The most distinctive feature of this site is a loop tryptophan, sitting just before the first cysteine of the paired-cysteine motif that carries the redox chemistry in many thioredoxin-like proteins. The target is a bacterial thioredoxin domain-containing protein, and the binder is a 68-residue minibinder.

Target sequence: MKALVLLGFLILNPLLFSQKIQSSLKFNRIDGRKISLDKYLSQGPVLINFWATWCGPCKKEMIHLDRLSKKYKNNGLNILSISIDTQRSLSEVKRYVRSKRYNFDVFIDPNQQIFKKLNGNIMPTNILIDRNGVIFWMHYGYIPGDEVTMESKILEVLNQ
Starting binder sequence: QLPSPEAYLAAIERNPELGEVMRRSLARGDDDAVLAVLMGGYPPDEARDMLDYFDRNRAAVERQFLEQ

Co-folded model of the target and the binder:
């Protein structure tokens, strides 16, 4: 069991090959500023959430993302909510965000470049990233109750 | 670049995570969640063929995912 066997398991463990996101990746904030991922990773883990104005489950989930953002902000969690709506729908995105006044940062990806790069699929797509930029958990879709598992994963990554 | 509705649903079914989202969405009668799976990251006007297929073939799709 000792040093040689444990080293062998660590080297061959698939978790050592988890995907890493470049911390230099930039996001277009809804107010027009560009902000890099490393700004947020310096504070702690990041949850990237892809949504769209036409996505009912996304909107249901965002209520819970607001709660989680408030609850874990002081533990270093940042939630980056990224709309994949096209440029022609930008006014609708802005109107929705303004009416909800959620406590997380909102970004736009109108050509879906970030969405494609991060292997986005069924909406919403959620990607939880540890402070080293390594993907800790990825989840497609939302059904009421899934936020319980999401919070469990957030707690897990915060206790690393 | 969208596959046929049949090919798309088969791919969803073969993927354990995506298939489970679809099964849970159908079983709960959560129409919003079902539609999100059917659209696969595309807005409704770009996913029209898949949405139309589901409207015409709902029972068959439910059998495909719920009667495994």
């Amino acid at each position: 069991m000792k040093a040689l066997v444990l080293l062998g398991f660590l080297i061959l463990n698939p978790l050592l090959f988890s995907q890493k996101i470049q911390s230099s990746l930039k996001f277009n904030r809804i107010d027009g500023r560009k902000i890099s991922l490393d700004k947020y990773l310096s504070q702690g883990p990041v949850l990237i959430n892809f949504w769209a104005t036409w996505c009912g489950p996304c909107k249901k989930e965002m209520i819970h993302l607001d709660r989680l953002s408030k609850k874990y902000k002081n533990n270093g969690l940042n939630i980056l909510s990224i709309s994949i709506d096209t440029q022609r729908s930008l006014s609708e995105v802005k109107r929705y965000v303004r009416s909800k006044r959620y406590n997380f940062d909102v970004f736009i990806d109108p050509n879906q470049q970030i969405f494609k790069k991060l292997n986005g699929n069924i909406m919403p797509t959620n990607i939880l990233i540890d402070r080293n930029g390594v993907i800790f958990w990825m989840h497609y879709g939302y059904i009421p109750g899934d936020e319980v598992t999401m919070e469990s994963k957030i707690l897990e990554v915060l206790n690393q | 670049q969208l596959p046929s509705p049949e090919a798309y649903l088969a791919a969803i079914e073969r993927n354990p995570e995506l298939g489970e989202v679809m099964r849970r969405s159908l079983a709960r009668g959560d129409d919003d969640a079902v539609l999100a799976v059917l659209m696969g990251g595309y807005p409704p006007d770009e996913a029209r063929d898949m949405l139309d297929y589901f409207d015409r073939n709902r029972a068959a799709v439910e059998r495909q995912f719920l009667e495994q």

Structures and outcomes alike are computed, not measured: each change in binding reflects how favorably a structure prediction model rates that variant's interface.

The tryptophan is W54 of the target. In the starting model, binder residues M39, P43 and P44 rest against it. Nearby, binder D32 and A36 meet target P57, and D32 and D30 form salt bridges with target K60. Binder L18 and V37 cover target I122, with L18 also reaching Y140. Binder R24 and R28 lie along target I143, and R24 pairs with D146. Each round below tests one swap or several against the working design, which is the best version so far.

Problem: Binder residue 43 lies in the loop between helices 3 and 4. What does P43F do?

Solution: P43F is predicted to be strongly deleterious, so the working design keeps its proline. P43 rested against target W54; with F43 the model no longer places the residue with confidence. One inference is that the larger phenylalanine doesn't fit the space proline filled, even though both are nonpolar.

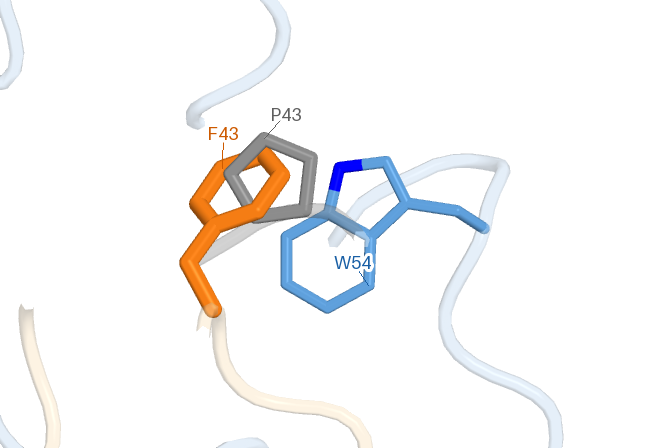
Close-up of P43F, with the old binder side chain in gray, the new one in orange and target W54 in blue. Each close-up shows one of several predicted models, with close polar atoms joined by dashes; the discussion ignores those that don't recur across predictions.

Problem: Three swaps arrive together: Y8I in helix 1, A33V in helix 3 and P44A at the start of helix 4. How does the set fare?

Solution: Together they are predicted to be strongly deleterious, and none is kept. Y8 made only slight contact with target I122, and A33 only slight contact with P57, Y142 and I143, whereas P44 sat firmly on W54. None of the three new residues is placed reliably. Losing proline's bulk at W54 may contribute, but the set can't be divided.

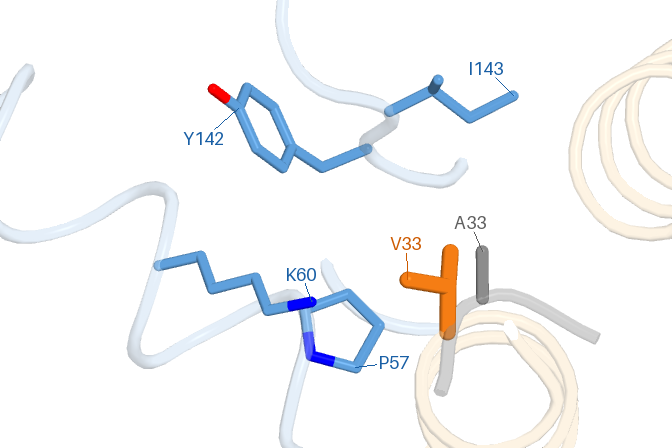
Close-up of A33V laid onto the earlier design's pose, with target P57, K60, Y142 and I143.

Problem: Residue 39 is in helix 3 of the binder. What follows from M39S?

Solution: A strongly deleterious effect is predicted, and M39 stays. The methionine lay against target W54, while the serine has no dependable position in the model. Serine is small and polar, so it probably offers the tryptophan much less nonpolar surface.

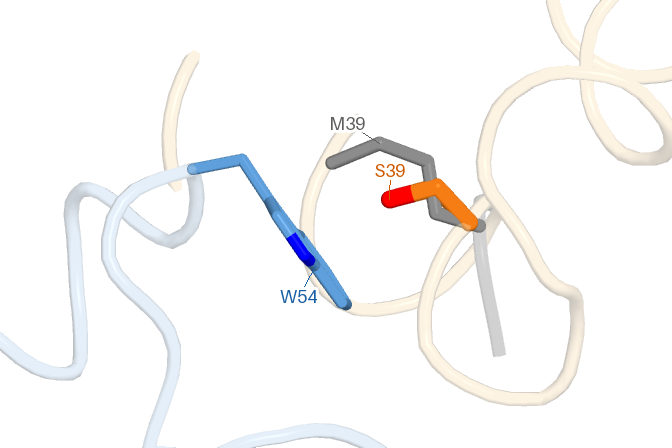
Close-up of M39S laid onto the earlier design's pose, with target W54.

Problem: A33E, P43E and P44A are made in a single round. Is the combination an improvement?

Solution: No; the trio is predicted to be strongly deleterious and is dropped. Before the swaps, P43 and P44 both covered target W54, and A33 lightly met P57, Y142 and I143. Afterward, all three contacts are uncertain. Putting a charge at 43, beside an aromatic ring, is a plausible part of the problem, though the round doesn't isolate it.

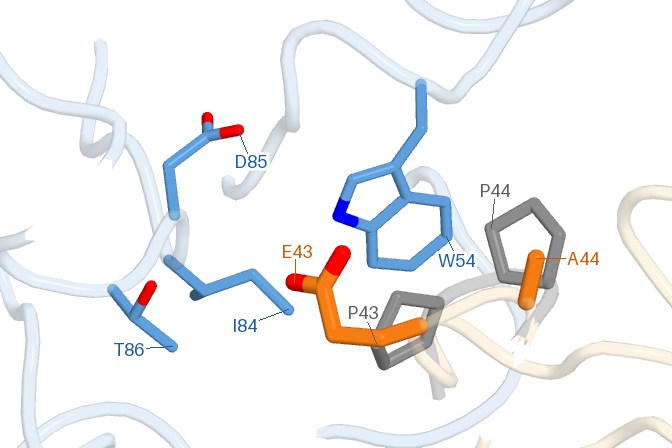
Close-up of P43E and P44A laid onto the earlier design's pose, with target W54, I84, D85 and T86.

Problem: V37I adds one carbon to a nonpolar side chain in helix 3. Does it matter?

Solution: By itself, in this version of the binder, V37I is predicted to be strongly deleterious, and V37 remains. The valine packed against target I122, and the model can't settle the isoleucine there. The two side chains are so alike that the contacts don't explain so large an effect.

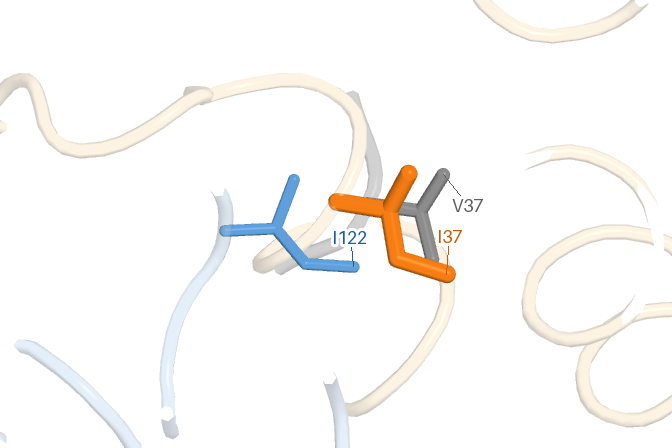
Close-up of V37I, with target I122.

Problem: L18Y and R24V fall in helix 2, and A33G in helix 3. What is the result of all three?

Solution: The prediction for the set is strongly deleterious, leaving the working design unchanged. L18 had covered target I122 and Y140, R24 had met I143 and paired with D146, and A33 had lightly met P57, Y142 and I143. No replacement is modelled with confidence. Valine can't carry the charge that paired with D146, a likely but unproven contributor.

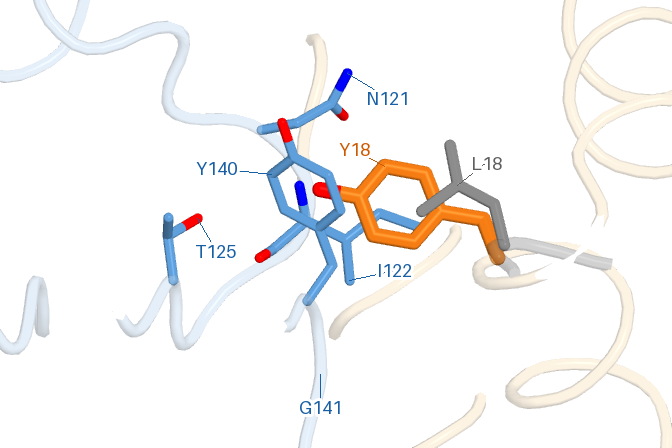
Close-up of L18Y laid onto the earlier design's pose, with target N121, I122, T125, Y140 and G141.

Problem: Residue 43 returns, this time with a small side chain: P43A. What happens?

Solution: P43A is again a swap predicted to be strongly deleterious, and P43 is retained. Its contact with target W54 gives way to an alanine of uncertain placement. Alanine is smaller than proline and probably covers less of the tryptophan.

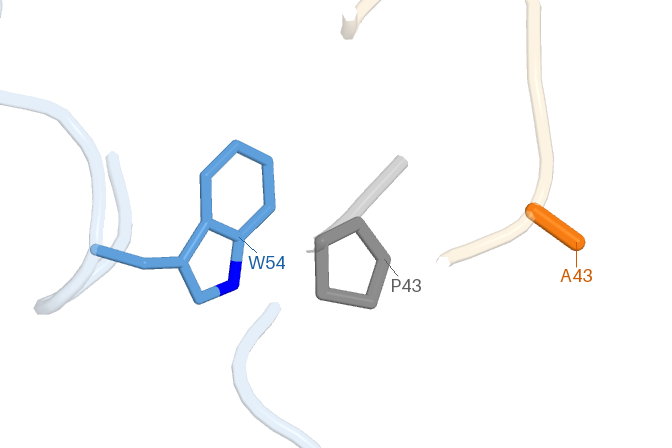
Close-up of P43A laid onto the earlier design's pose, with target W54.

Problem: I12N in helix 1 is joined by R24M and R28Y in helix 2. How does this round turn out?

Solution: These swaps are jointly predicted to be strongly deleterious, and all three are discarded. I12 had only grazed target I122, but R24 and R28 both lay on I143, and R24 also held a salt bridge with D146. None of the new residues is located with confidence. Methionine is uncharged and can't replace that salt bridge, though the other two swaps may matter as well.

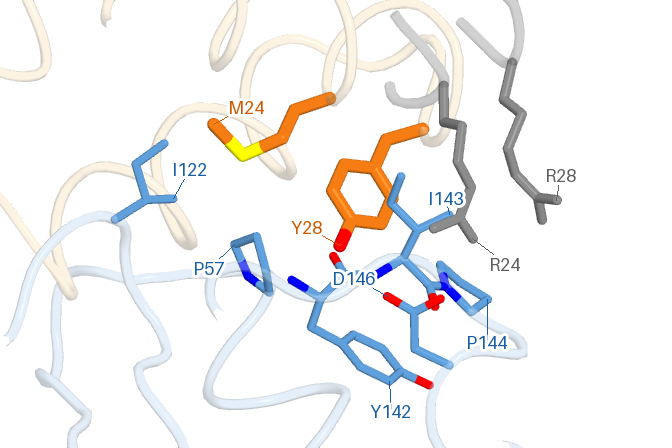
Close-up of R24M and R28Y laid onto the earlier design's pose, with target P57, I122, Y142, I143, P144 and D146.

Problem: Y42R exchanges an aromatic loop residue for a positively charged one. What is its effect?

Solution: Y42R is predicted to be beneficial, and the working design now carries R42. Both the tyrosine and the arginine make only slight contact with target W54, so that contact doesn't account for the gain. What does appear is a hydrogen bond from the backbone of neighboring G41 to target Q112, which may be part of the reason.

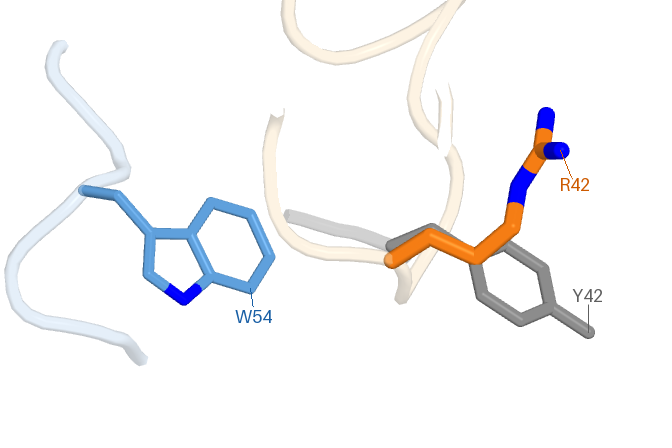
Close-up of Y42R, with target W54.

Problem: V21A trims a helix 2 side chain in the R42 version. What does the smaller residue do?

Solution: Made alone here, V21A is predicted to be strongly deleterious, and V21 stays. The valine packed against target I122 and Y140, and the alanine only skims them. A backbone-to-backbone hydrogen bond between G41 and target N121 appears but doesn't rescue the variant. The shorter side chain probably loses useful nonpolar contact.

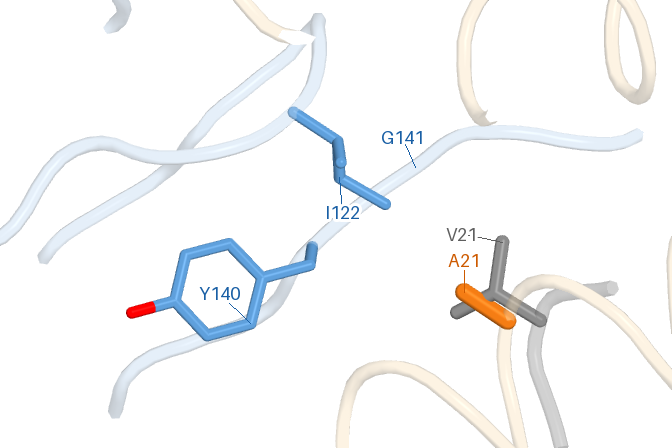
Close-up of V21A, with target I122, Y140 and G141.

Problem: Residue 24 in helix 2 is now tested on its own, as R24N. Is asparagine an acceptable stand-in for arginine?

Solution: Apparently not: R24N is predicted to be strongly deleterious, so R24 is kept. The arginine lay along target I143 and formed a salt bridge with D146, and the asparagine has no trustworthy placement. Asparagine is polar but uncharged, so losing the charge pair is a likely cause.

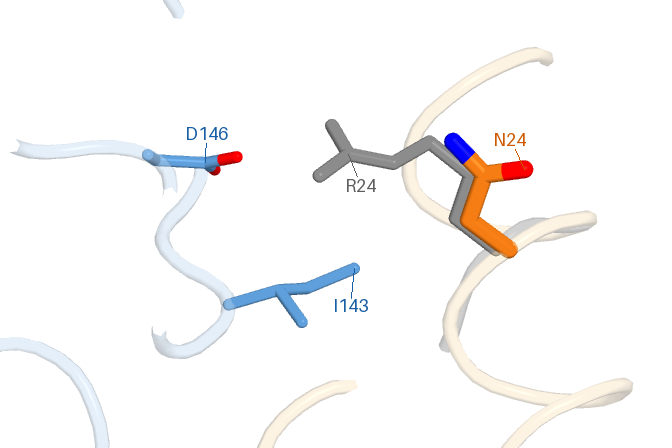
Close-up of R24N laid onto the earlier design's pose, with target I143 and D146.

Problem: V21R, D32E and P44A alter helices 2, 3 and 4 at once. What is the combined effect?

Solution: Strongly deleterious, according to the prediction, and the working design is untouched. V21 had packed against target I122 and Y140, D32 had met P57 and paired with K60, and P44 had covered W54. All three replacements lack a clear position. A charged arginine in place of valine suits a nonpolar neighborhood poorly, but the blame can't be assigned to one swap.

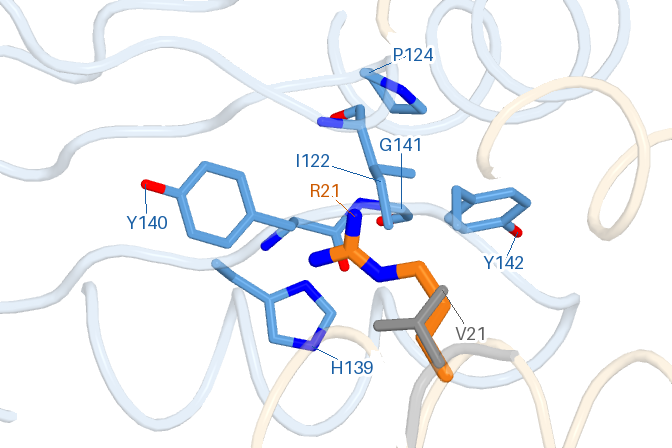
Close-up of V21R laid onto the earlier design's pose, with target I122, P124, H139, Y140, G141 and Y142.

Problem: L18D puts an acid in helix 2 where leucine was. What changes?

Solution: L18D is predicted to be strongly deleterious, and the leucine is restored. L18 touched both target I122 and Y140; D18 is still modelled against I122 but no longer meets Y140. A negative charge is a poor partner for a greasy isoleucine, which probably adds to the cost of the lost contact.

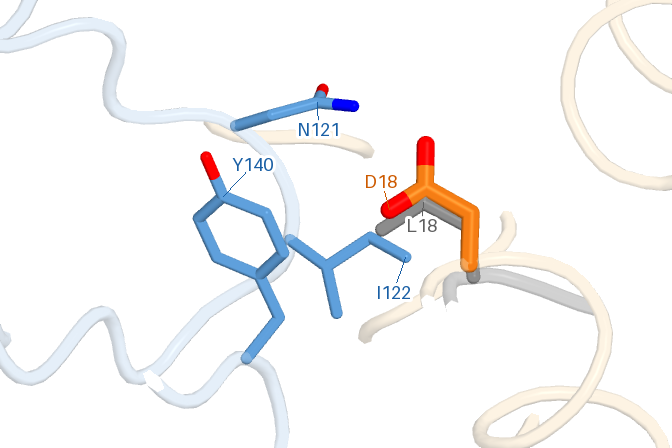
Close-up of L18D, with target N121, I122 and Y140.

Problem: V21E, V37F and P43D come as a set, spread over helix 2, helix 3 and the loop after it. Do they help?

Solution: The set is predicted to be strongly deleterious and isn't carried forward. V21 had covered target I122 and Y140, V37 had covered I122, and P43 had rested on W54. The model is unsure of all three new side chains. Two of them bring negative charge to places that held nonpolar contacts, a reasonable suspicion that this round can't confirm.

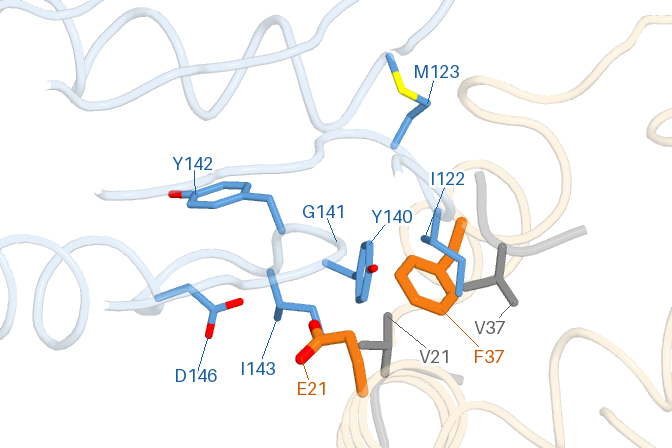
Close-up of V21E and V37F laid onto the earlier design's pose, with target I122, M123, Y140, G141, Y142, I143 and D146.

Problem: I12L, in helix 1, rearranges a side chain without changing its atom count. Does the model notice?

Solution: It does, since I12L is predicted to be beneficial, and L12 joins R42 in the working design. Yet the isoleucine and the leucine alike make only slight contact with target I122. The listed contacts don't explain the gain.

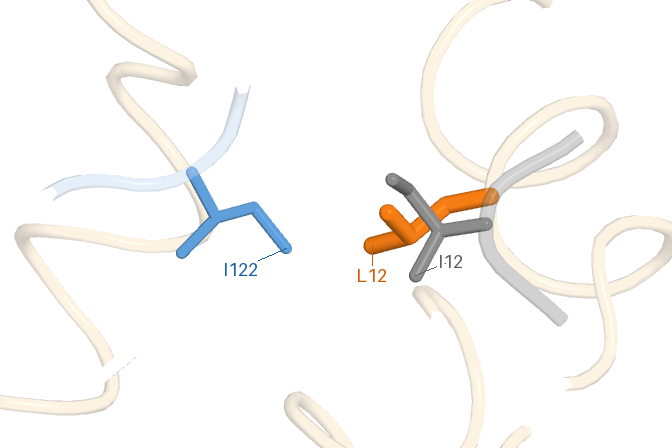
Close-up of I12L, with target I122.

Problem: V21A and V37I are made together with M50Y, a helix 4 swap. What does the model make of the three?

Solution: As a group they are predicted to be beneficial, and all three enter the working design. A21 keeps the contact with target Y140 but gives up I122, which I37 still covers as V37 did. Neither M50 nor Y50 has a steady contact with the target, and D30 now also packs against I143. V21A and V37I were each deleterious alone in earlier versions, so context matters; perhaps the larger residue at 37 offsets the smaller one at 21, but the role of Y50 is unresolved.

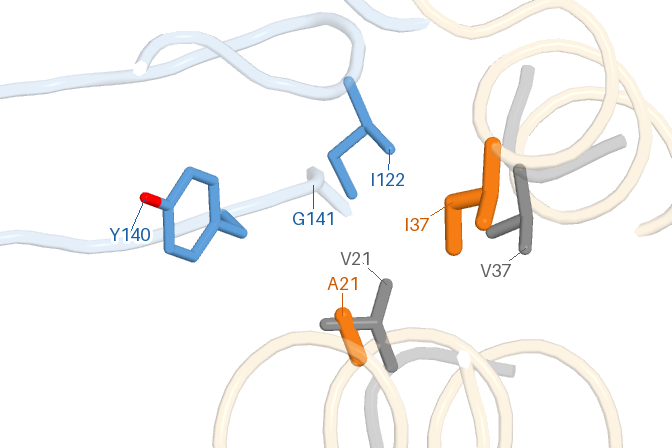
Close-up of V21A and V37I, with target I122, Y140 and G141.

Problem: Residue 42 is changed once more, now from arginine to a large aromatic: R42W. What is the outcome?

Solution: R42W is predicted to be strongly deleterious, and R42 is kept. The arginine touched target W54 only lightly, and the tryptophan isn't placed with confidence. An aromatic neighbor might have seemed natural for W54, but the contacts don't show why it fails here.

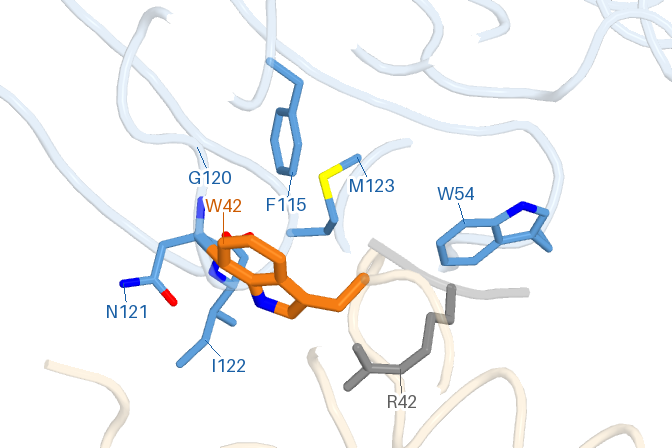
Close-up of R42W, with target W54, F115, G120, N121, I122 and M123.

The best design overall is therefore the one carrying I12L, V21A, V37I, Y42R and M50Y. Its binding is predicted to be far better than the starting design's, with a confidently modelled interface.

Final binder sequence: QLPSPEAYLAALERNPELGEAMRRSLARGDDDAVLAILMGGRPPDEARDYLDYFDRNRAAVERQFLEQ

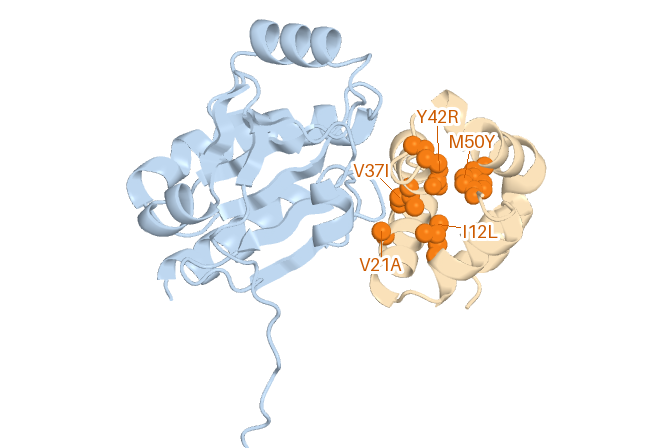
The whole final complex, with the target in pale blue, the binder in pale orange and the side chains that differ from the start shown as orange spheres.

What does this target want from a binder? Around W54, the predictions favor nonpolar side chains at 39, 43 and 44. M39S fails alone, and P43 tolerates neither a larger phenylalanine nor a smaller alanine. Acids at 43 and alanine at 44 also appear in losing rounds, but only in company.

Near I143 and D146, they favor a positive charge at 24, where valine, methionine and asparagine all sit in losing variants and asparagine fails alone. R28 also lies on I143 and, in the final model, its side chain hydrogen-bonds to the backbone of P144; it was changed only within a group. At K60 and P57, D32 supplies a negative charge and A36 a small nonpolar contact. D32E was tried only in a group, and A36 not at all.

Over I122 and Y140, the predictions favor leucine at 18 and advise against an acid there. Positions 21 and 37 are best considered together: alanine and isoleucine are favored as part of the final combination, not as single swaps in the earlier versions. Charged residues at 21 appear only in losing groups. At 42, arginine is favored over both tyrosine and tryptophan, while the benefit of leucine at 12 remains unexplained by contacts. Above all, the predictions favor keeping W54 covered by nonpolar side chains and D146 paired with a positive charge.